# Recognizing a helical surface of FliT with a nanobody

A helical surface that mixes greasy and polar side chains poses a double problem. A binder must cover the hydrocarbon closely enough to displace water, while leaving the charged and amide groups either solvated or paired. The target here, Protein FliT from Andreprevotia, presents such a surface, and the binder is a nanobody (VHH).

Target sequence, possibly one domain of the protein: MAVPDVSIIVQAMHALAARFNEAVSRGDWQAVFDAMPQWQVLQGQLRDIDWQAMAPAQRDALAQSLRNLQTLVDGLAEHAEAWRPELAALLQGSTTSSKLQQAYR

Starting nanobody: QVQLQESGGGLVQAGGSLRLSCAASGYTVSDAFNGWYRQAPGKEREFVAAILLDDYTDYADSVKGRFTISRDNAKNTVYLQMNSLKPEDTAVYYCAAIDLSGDGGSYWGQGTQVTVSS

Co-folded model of the target and the binder:
């Protein structure tokens, strides 16, 4: 199994979240819901960040990228709750927040 | 076995164009997140462009309007068209992928050198 590169996974999640935000601006929540399998694959790949193996500058950059992603996701999930609460739950999974907490222990 | 093979790099004068290709095997490019990254000497690898399953594209600010990512599903190949090249674009360019059709691994090519002379 190839070792995941956490930065490319976070970049992919950021791109997908930006695409979701665009779809939502047109009211197309079904497109977001239909893409949840891809979102869940990416979330699953985040579970093995080795923060201790990173140089401090790399860790700080990745952590900032995760915070930016979390902000996008929280905004999407806030609006998704009104449409379908299970979509909000799928968007917000605990992985990103837990990884940020690990980075600064 | 997943393999990514970049080609199309070379030496080009500032203002010129190159098209990079990333031939993929072992996964289907239309079921993946596909992207291009670059690394200049002494610098960290940085994001250049990505294309999603639905052809949504994203670019680093430094290349917007000059670079275009695309793919040819029949050839299982991803492209980076680079126009209006600047010396600052000099780097090794890597294609990368996340196969989203299963548990999804991430994969990198070996890189192709792009050198932009003034």
């Amino acid at each position: 199994m190839a070792v995941p590169d956490v930065s490319i996974i976070v970049q992919a999640m950021h791109a997908l979240a930006a695409r979701f935000n665009e779809a939502v601006s047109r009211g197309d929540w079904q497109a977001v819901f239909d893409a949840m399998p891809q979102w869940q694959v990416l979330q699953g790949q985040l579970r093995d960040i080795d923060w201790q193996a990173m140089a401090p500058a790399q860790r700080d950059a990745l952590a900032q990228s995760l915070r930016n992603l979390q902000t996008l996701v929280d905004g999407l999930a806030e609006h998704a709750e009104a449409w379908r609460p299970e979509l909000a739950a799928l968007l917000q999974g605990s992985t990103t927040s837990s990884k940020l907490q690990q980075a600064y222990r | 076995q997943v393999q990514l093979q970049e080609s199309g790099g070379g030496l080009v004068q500032a203002g010129g164009s190159l098209r990079l290709s990333c031939a993929a095997s072992g996964y289907t490019v239309s079921d993946a997140f596909n992207g291009w990254y670059r690394q200049a000497p002494g610098k960290e690898r940085e994001f250049v462009a990505a294309i999603l399953l639905d052809d949504y594209t994203d670019y680093a600010d430094s290349v917007k309007g000059r670079f275009t990512i695309s793919r040819d599903n029949a050839k299982n190949t991803v492209y980076l068209q680079m126009n209006s090249l600047k010396p600052e674009d000099t780097a090794v360019y890597y294609c990368a992928a996340i196969d989203l059709s299963g548990d999804g691994g991430s994969y990198w090519g070996q890189g192709t050198q792009v050198t932009v002379s003034s």

All structures are predicted, and each outcome reflects a computed assessment of the interface, not a measurement. Residues are numbered sequentially along each chain, not by an antibody scheme.

In the starting model, the target's Ile8 meets the binder's Phe33, Tyr37, Ile98 and Trp108. CDR2 lies against the target's Ala15, Leu16 and Arg19, while CDR3 reaches Gln38, Val41, Leu42 and Gln45. Each trial modifies the best design so far, called the current lead, and is compared with it.

## Trial 1: L52Y

L52Y underperforms the starting design by a wide margin in silico. The binder's Leu52, in CDR2, rests against the target's Ala15, Leu16 and Arg19. With tyrosine there, the complex has no reliable predicted arrangement, which suggests that a long, rigid ring does not fit the available space.

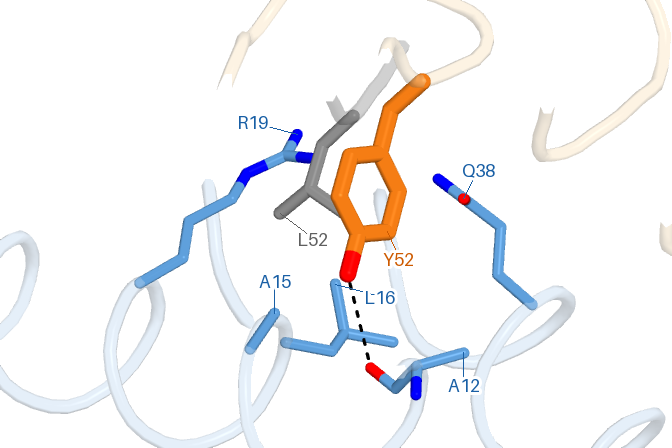
Close-up of L52Y near the target's Ala15, Leu16 and Arg19, with the old side chain gray, the new one orange and target residues blue. Dashes in these pictures mark polar contacts in a single prediction; the text goes by what most predictions agree on, which may be fewer bonds.

## Trial 2: G102A

G102A underperforms in silico. The binder's Gly102, in CDR3, only grazes the target's Val41, and alanine makes no lasting contact. The neighboring Asp103 loses its backbone hydrogen bond to the target's Gln45, so the added methyl group may disturb a loop shape that glycine allows.

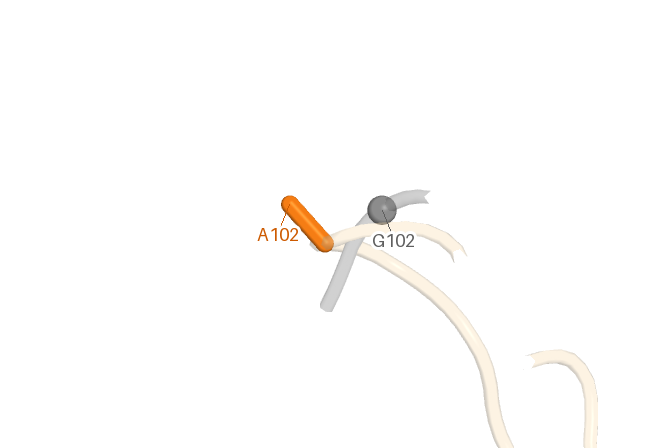
Close-up of G102A, with no target residue near enough to be drawn.

## Trial 3: Y56E

In silico, Y56E underperforms heavily. The binder's Tyr56, in CDR2, lies against the target's Arg19. Glutamate could in principle pair with that arginine, yet no dependable binding mode emerges. It probably suffers from losing the ring's broad surface, and perhaps from the target's like-charged Glu22 nearby.

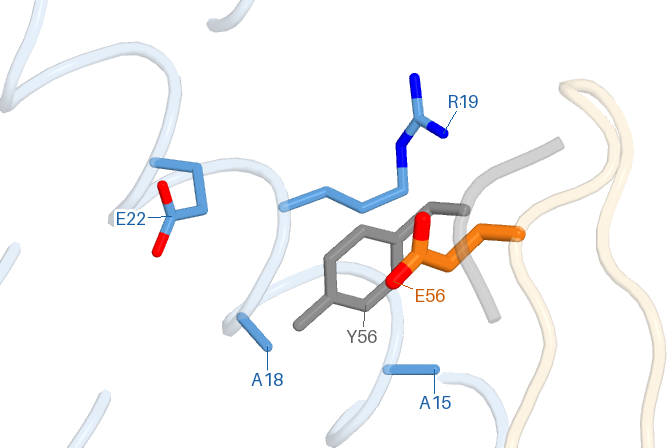
Y56E beside the target's Ala18, Arg19 and Glu22.

## Trial 4: Y56F

Y56F performs on a par with the current lead in silico and is not adopted. Phenylalanine retains the contact with the target's Arg19 and also touches Ala18 and Glu22. Taken with the glutamate result, this implies that the ring matters and its hydroxyl is dispensable.

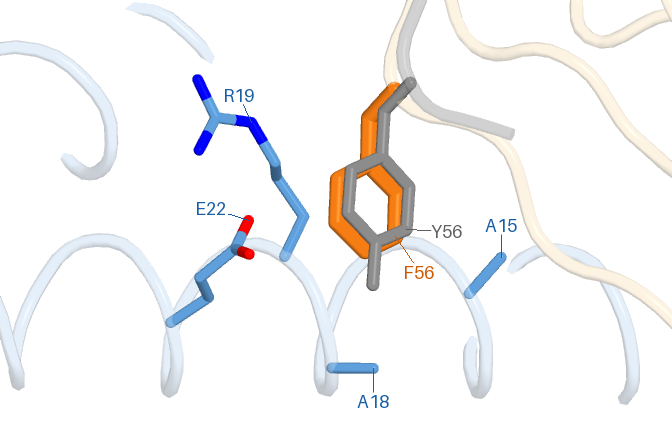
Y56F with the target's Ala18, Arg19 and Glu22.

## Trial 5: F33P/D54P

The pair F33P/D54P underperforms severely in silico. The binder's Phe33, in CDR1, covers the target's Ile8, Gln11 and Ala12, while Asp54, in CDR2, forms a salt bridge with Arg19. The prolines remove a ring and a charge and constrain both loops. The model cannot place the nanobody with confidence, and either substitution could be responsible.

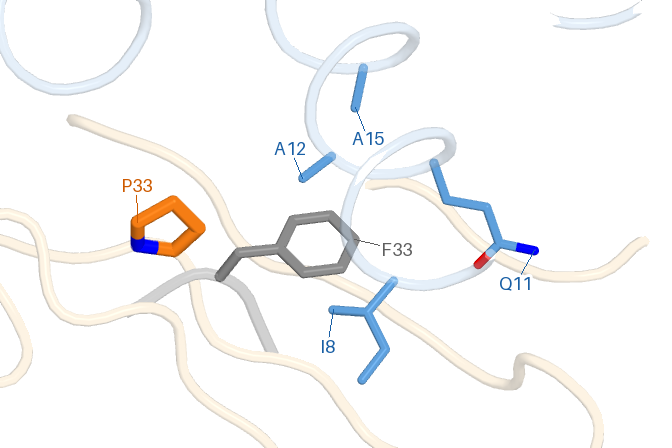
F33P near the target's Ile8, Gln11 and Ala12.

## Trial 6: Y56E/A96I

Y56E/A96I also underperforms greatly in silico, with no trustworthy docking. The binder's Ala96, at the base of CDR3, only brushes the target's Ile8. Isoleucine offers more hydrocarbon there but does not rescue Glu56. Since Y56E is so damaging alone, little can be learned about position 96.

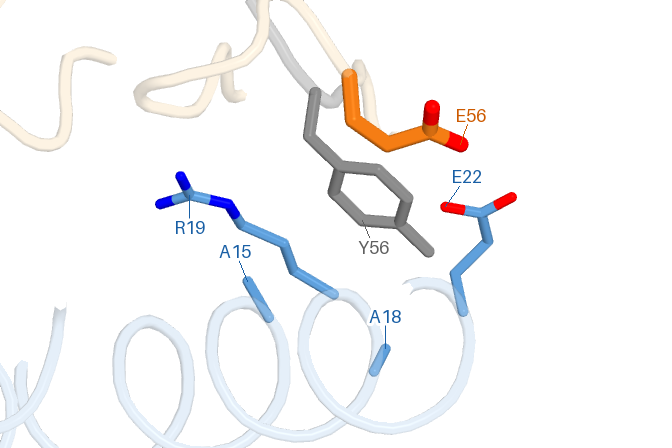
Y56E near the target's Ala15, Ala18, Arg19 and Glu22.

## Trial 7: L100V/Y107D

With L100V/Y107D, the design underperforms sharply in silico. In CDR3, Leu100 nestles against the target's Gln38, Val41 and Leu42, whereas Tyr107 has no persistent target contact. The variant's placement is uncertain. Valine may be too short for the patch, or aspartate may unsettle the loop.

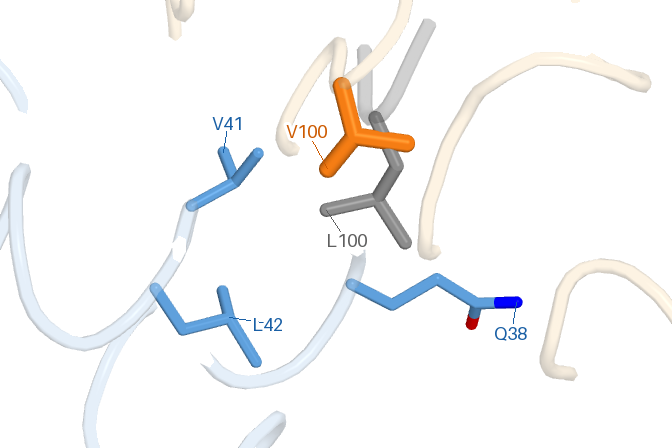
L100V facing the target's Gln38, Val41 and Leu42.

## Trial 8: D54I

D54I underperforms by a large margin in silico. The binder's Asp54 both touches and pairs with the target's Arg19, and with isoleucine no credible complex is predicted. A branched hydrocarbon offers the arginine no polar partner and may also suit the CDR2 turn poorly.

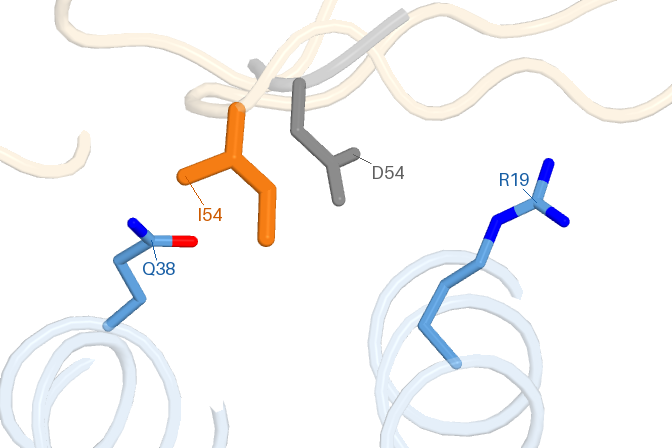
D54I near the target's Arg19 and Gln38.

## Trial 9: D54W

A tryptophan at the same position, D54W, likewise underperforms drastically in silico. An indole ring can stack on arginine, but here the contacts with the target's Arg19 give way to an unresolved binding mode. Both replacements suggest that this position prefers a small polar residue to hydrophobic bulk.

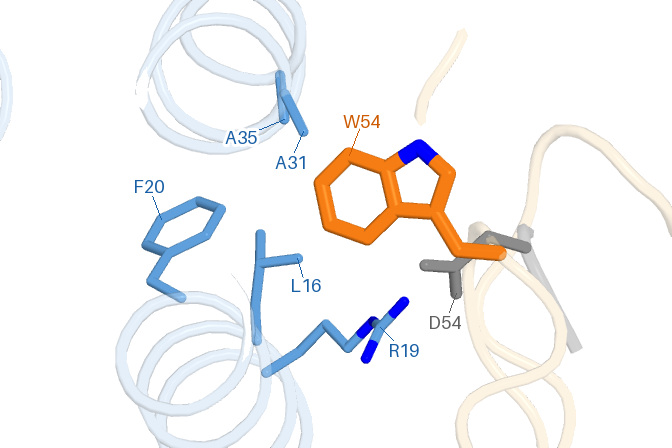
D54W with the target's Leu16, Arg19 and Phe20.

## Trial 10: F33Y

F33Y outperforms the starting design in silico and becomes the current lead. Tyrosine preserves the binder's ring contact with the target's Ile8 and Ala12, although the contact with Gln11 drops away. The hydroxyl may suit the polar edge of this patch, but no new hydrogen bond appears, so the contacts leave the gain unexplained.

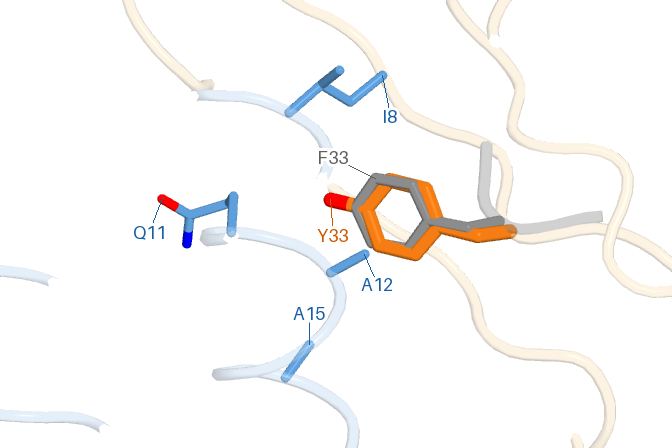
F33Y against the target's Ile8, Gln11 and Ala12.

## Trial 11: I98D/L100M

I98D/L100M roughly matches the current lead in silico and is set aside. In CDR3, Ile98 touches the target's Ile8, Ile9 and Leu42; aspartate trades these contacts for a hydrogen bond to Gln45. Met100 holds Gln38 and Leu42 but releases Val41.

Elsewhere in the binder, Asp103 loses its bond to Gln45, Ala96 and Ser106 settle against Ile8, and Ser106 also meets Asp5. The loop appears to compensate by redistributing its contacts.

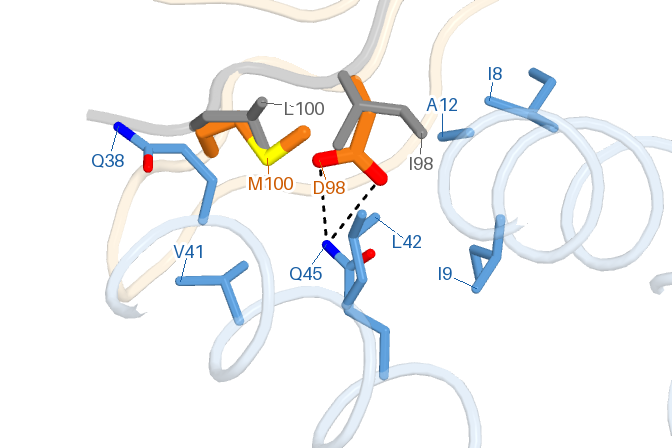
I98D/L100M among the target's Ile8, Ile9, Gln38, Leu42 and Gln45.

## Trial 12: I98V/G104I

The combination I98V/G104I underperforms in silico. Val98 keeps the target's Ile8 and Ile9 but no longer reaches Leu42. Ile104 lies against Val41 and Gln45, which glycine only skims, and the binder's Tyr33 regains Gln11. However, Leu53 leaves the target's Gln38, Leu100 leaves Val41, and Asp103 loses its bond to Gln45. The added bulk may displace neighbors, though the shorter valine could equally be at fault.

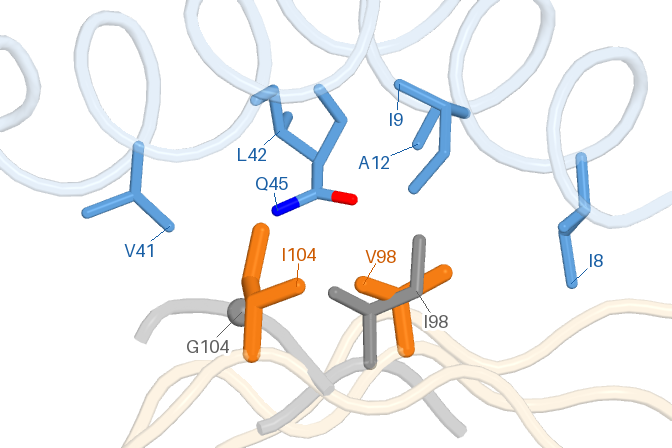
I98V/G104I with the target's Ile8, Ile9, Val41, Leu42 and Gln45.

## Trial 13: Y56L/L100E

In silico, Y56L/L100E underperforms the current lead by far, yielding no convincing complex. In the lead, Tyr56 spans the target's Ala18, Arg19 and Glu22. Leucine lacks that flat face, while glutamate at position 100 brings charge toward the target's nonpolar Val41 and Leu42. Either change could account for the loss.

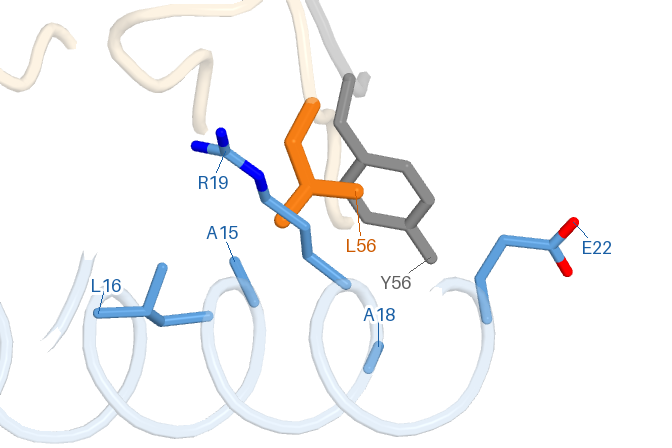
Y56L near the target's Ala18, Arg19 and Glu22.

## Trial 14: Y56Q/L100S

Y56Q/L100S underperforms badly in silico as well, and its docking is indeterminate. Glutamine replaces the ring over the target's Arg19, and serine withdraws most of the hydrocarbon facing Val41 and Leu42. The effects cannot be separated, but small or polar side chains evidently do not serve both patches at once.

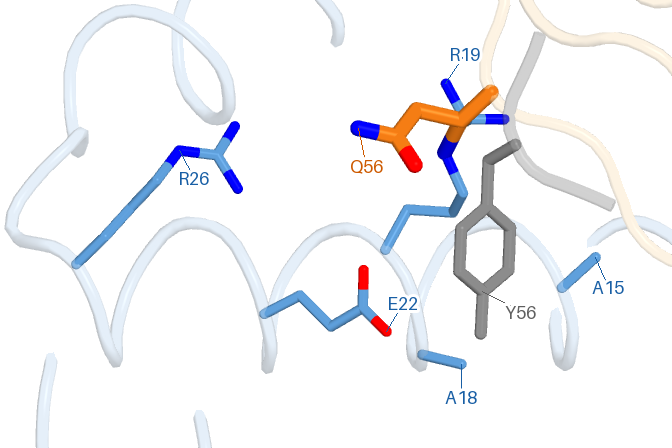
Y56Q near the target's Ala18, Arg19, Glu22 and Arg26.

## Trial 15: L52Y/G102R

L52Y/G102R underperforms markedly in silico. Tyr52 hydrogen-bonds to the target backbone at Ala12 and Leu16 and touches Ala15 and Leu16, but lacks leucine's contact with Arg19. Arg102 finds no stable partner, where glycine grazes Val41.

The binder's Ser106 gains a hydrogen bond to the target's Asp5, and Trp108 reaches Pro4. Meanwhile Asp54 stops resting against Arg19, and Tyr56 leaves Ala18 and Glu22. As in the first trial, tyrosine may crowd CDR2, at a cost that new hydrogen bonds do not repay.

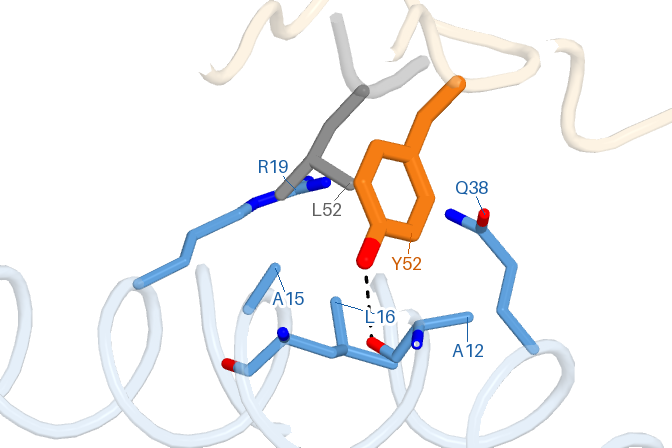
L52Y with the target's Ala12, Ala15, Leu16 and Arg19.

## Trial 16: L52V/L53P

L52V/L53P outperforms the current lead in silico, and both CDR2 substitutions are carried forward. Val52 keeps only the target's Leu16, giving up Ala15 and Arg19. Pro53 retains leucine's contact with Gln38 and adds a backbone hydrogen bond to Arg19. The binder's Tyr33 recovers Gln11, while Leu100 releases Val41.

A smaller side chain beside a rigid proline may seat the loop better, although neither is tested alone. The Asp54 salt bridge to Arg19 disappears, so the earlier losses at position 54 probably involve more than that ion pair.

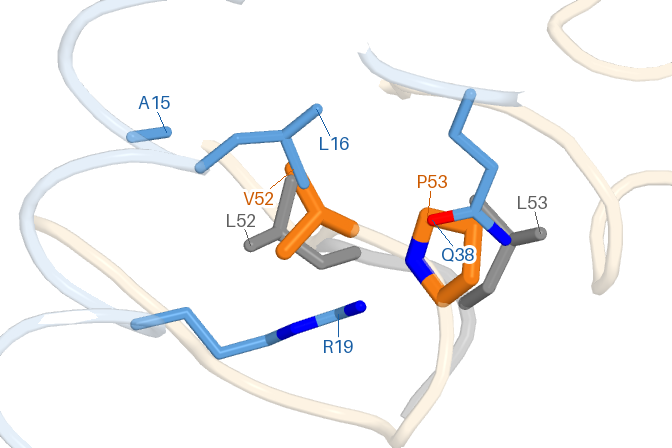
L52V/L53P beside the target's Leu16, Arg19 and Gln38.

## Trial 17: P53R/D99G

P53R/D99G underperforms steeply in silico, leaving the nanobody without a well-defined position. Arginine replaces the proline that engages the target's Arg19 and Gln38, bringing like charges close. Glycine replaces Asp99, which only skims the target's Val41, and may loosen CDR3. Repulsion and added flexibility are both plausible causes.

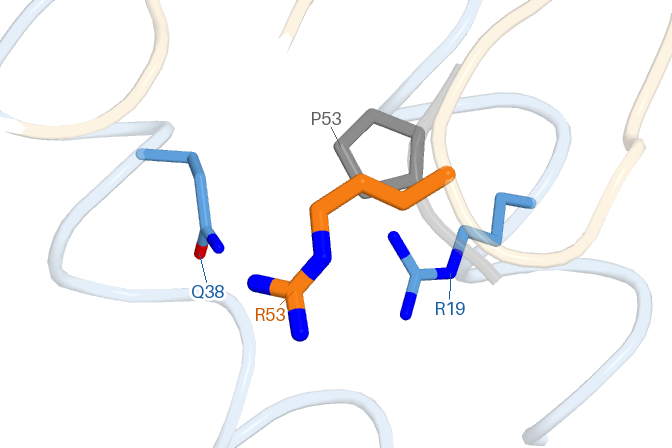
P53R near the target's Arg19 and Gln38.

## Trial 18: D99N/S106P

The CDR3 pair D99N/S106P outperforms the current lead in silico and replaces it. Asn99, like aspartate, hardly meets the target's Val41. Pro106 sits against Asp5 and Ile8, which serine only brushes. The backbone hydrogen bond to the target's Gln45 passes from the binder's Asp103 to Gly105. Proline may add packing and steady the loop, but removing the charge at position 99 could also contribute.

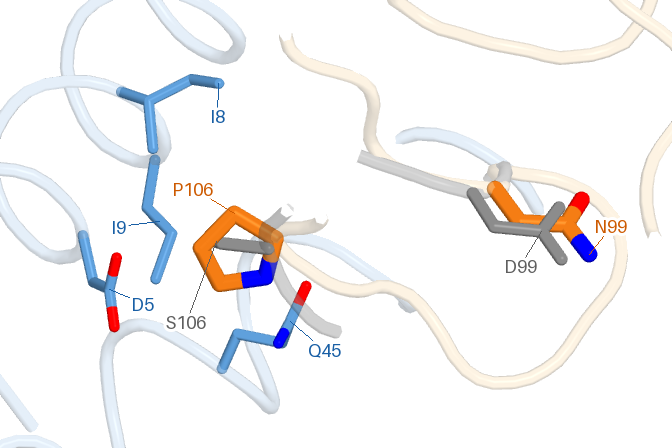
D99N/S106P with the target's Asp5, Ile8, Ile9 and Gln45.

## Trial 19: I98L/L100F

I98L/L100F underperforms in silico and is not retained. Leu98 keeps the target's Ile8 and Ile9 but loses Leu42. Phe100 holds Gln38 and Leu42 and extends to Leu16. The binder's Asp54 regains its salt bridge with Arg19, and Asp58 hydrogen-bonds to His14, yet Pro53 leaves Gln38. A subtly poorer fit may outweigh the added polar bonds, though neither substitution can be singled out.

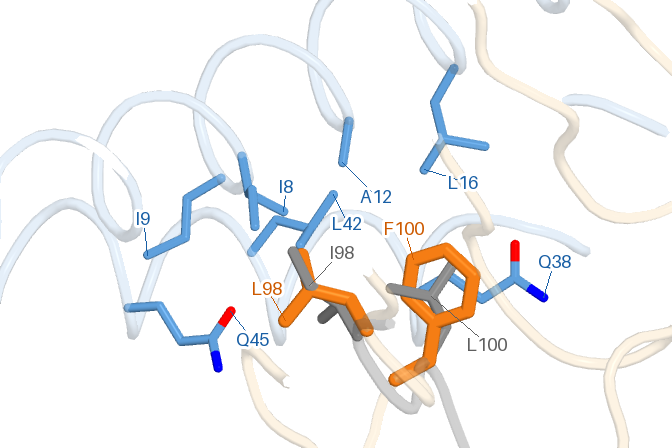
I98L/L100F among the target's Ile8, Ile9, Leu16, Gln38 and Leu42.

## The resulting design

The best design overall comes from trial 18 and carries F33Y/L52V/L53P/D99N/S106P. It outperforms the starting nanobody by a wide margin in silico, with a confidently predicted interface.

Final sequence: QVQLQESGGGLVQAGGSLRLSCAASGYTVSDAYNGWYRQAPGKEREFVAAIVPDDYTDYADSVKGRFTISRDNAKNTVYLQMNSLKPEDTAVYYCAAINLSGDGGPYWGQGTQVTVSS

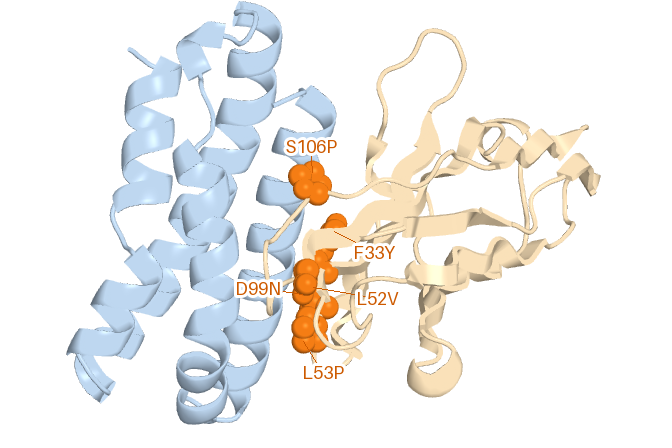
The whole final complex, with the target pale blue, the binder pale orange and side chains that differ from the start as orange spheres.

## What this target asks of a binder

The predictions favor close nonpolar cover for the target's Ile8, supplied by the binder's Tyr33, Tyr37, Ile98, Pro106 and Trp108. At position 33, tyrosine is preferred to phenylalanine. Ile98 also reaches the target's Leu42, a contact that valine and leucine both miss in underperforming pairs. Position 100 appears to suit a medium-sized hydrophobic side chain against Gln38 and Leu42, with leucine retained and methionine tolerated alongside Asp98.

Around the target's Leu16 and Arg19, the models favor a compact aliphatic residue at position 52, with Val52 and Pro53 the preferred pair, together with aspartate at 54 and an aromatic ring at 56. Hydrogen bonds complete the modelled interface, joining the binder's Pro53 to Arg19, Asp58 to Gln11, Gly105 to Gln45 and Trp108 to Asp5.

The predictions disfavor tyrosine at 52, hydrophobic bulk at 54, glutamate at 56 and replacement of Gly102. Less certainly, because the evidence comes from paired substitutions, they argue against arginine at 53, bulk at 104 and short or polar side chains at 100. Throughout, side-chain fit and loop shape appear to count for more than an additional hydrogen bond or salt bridge.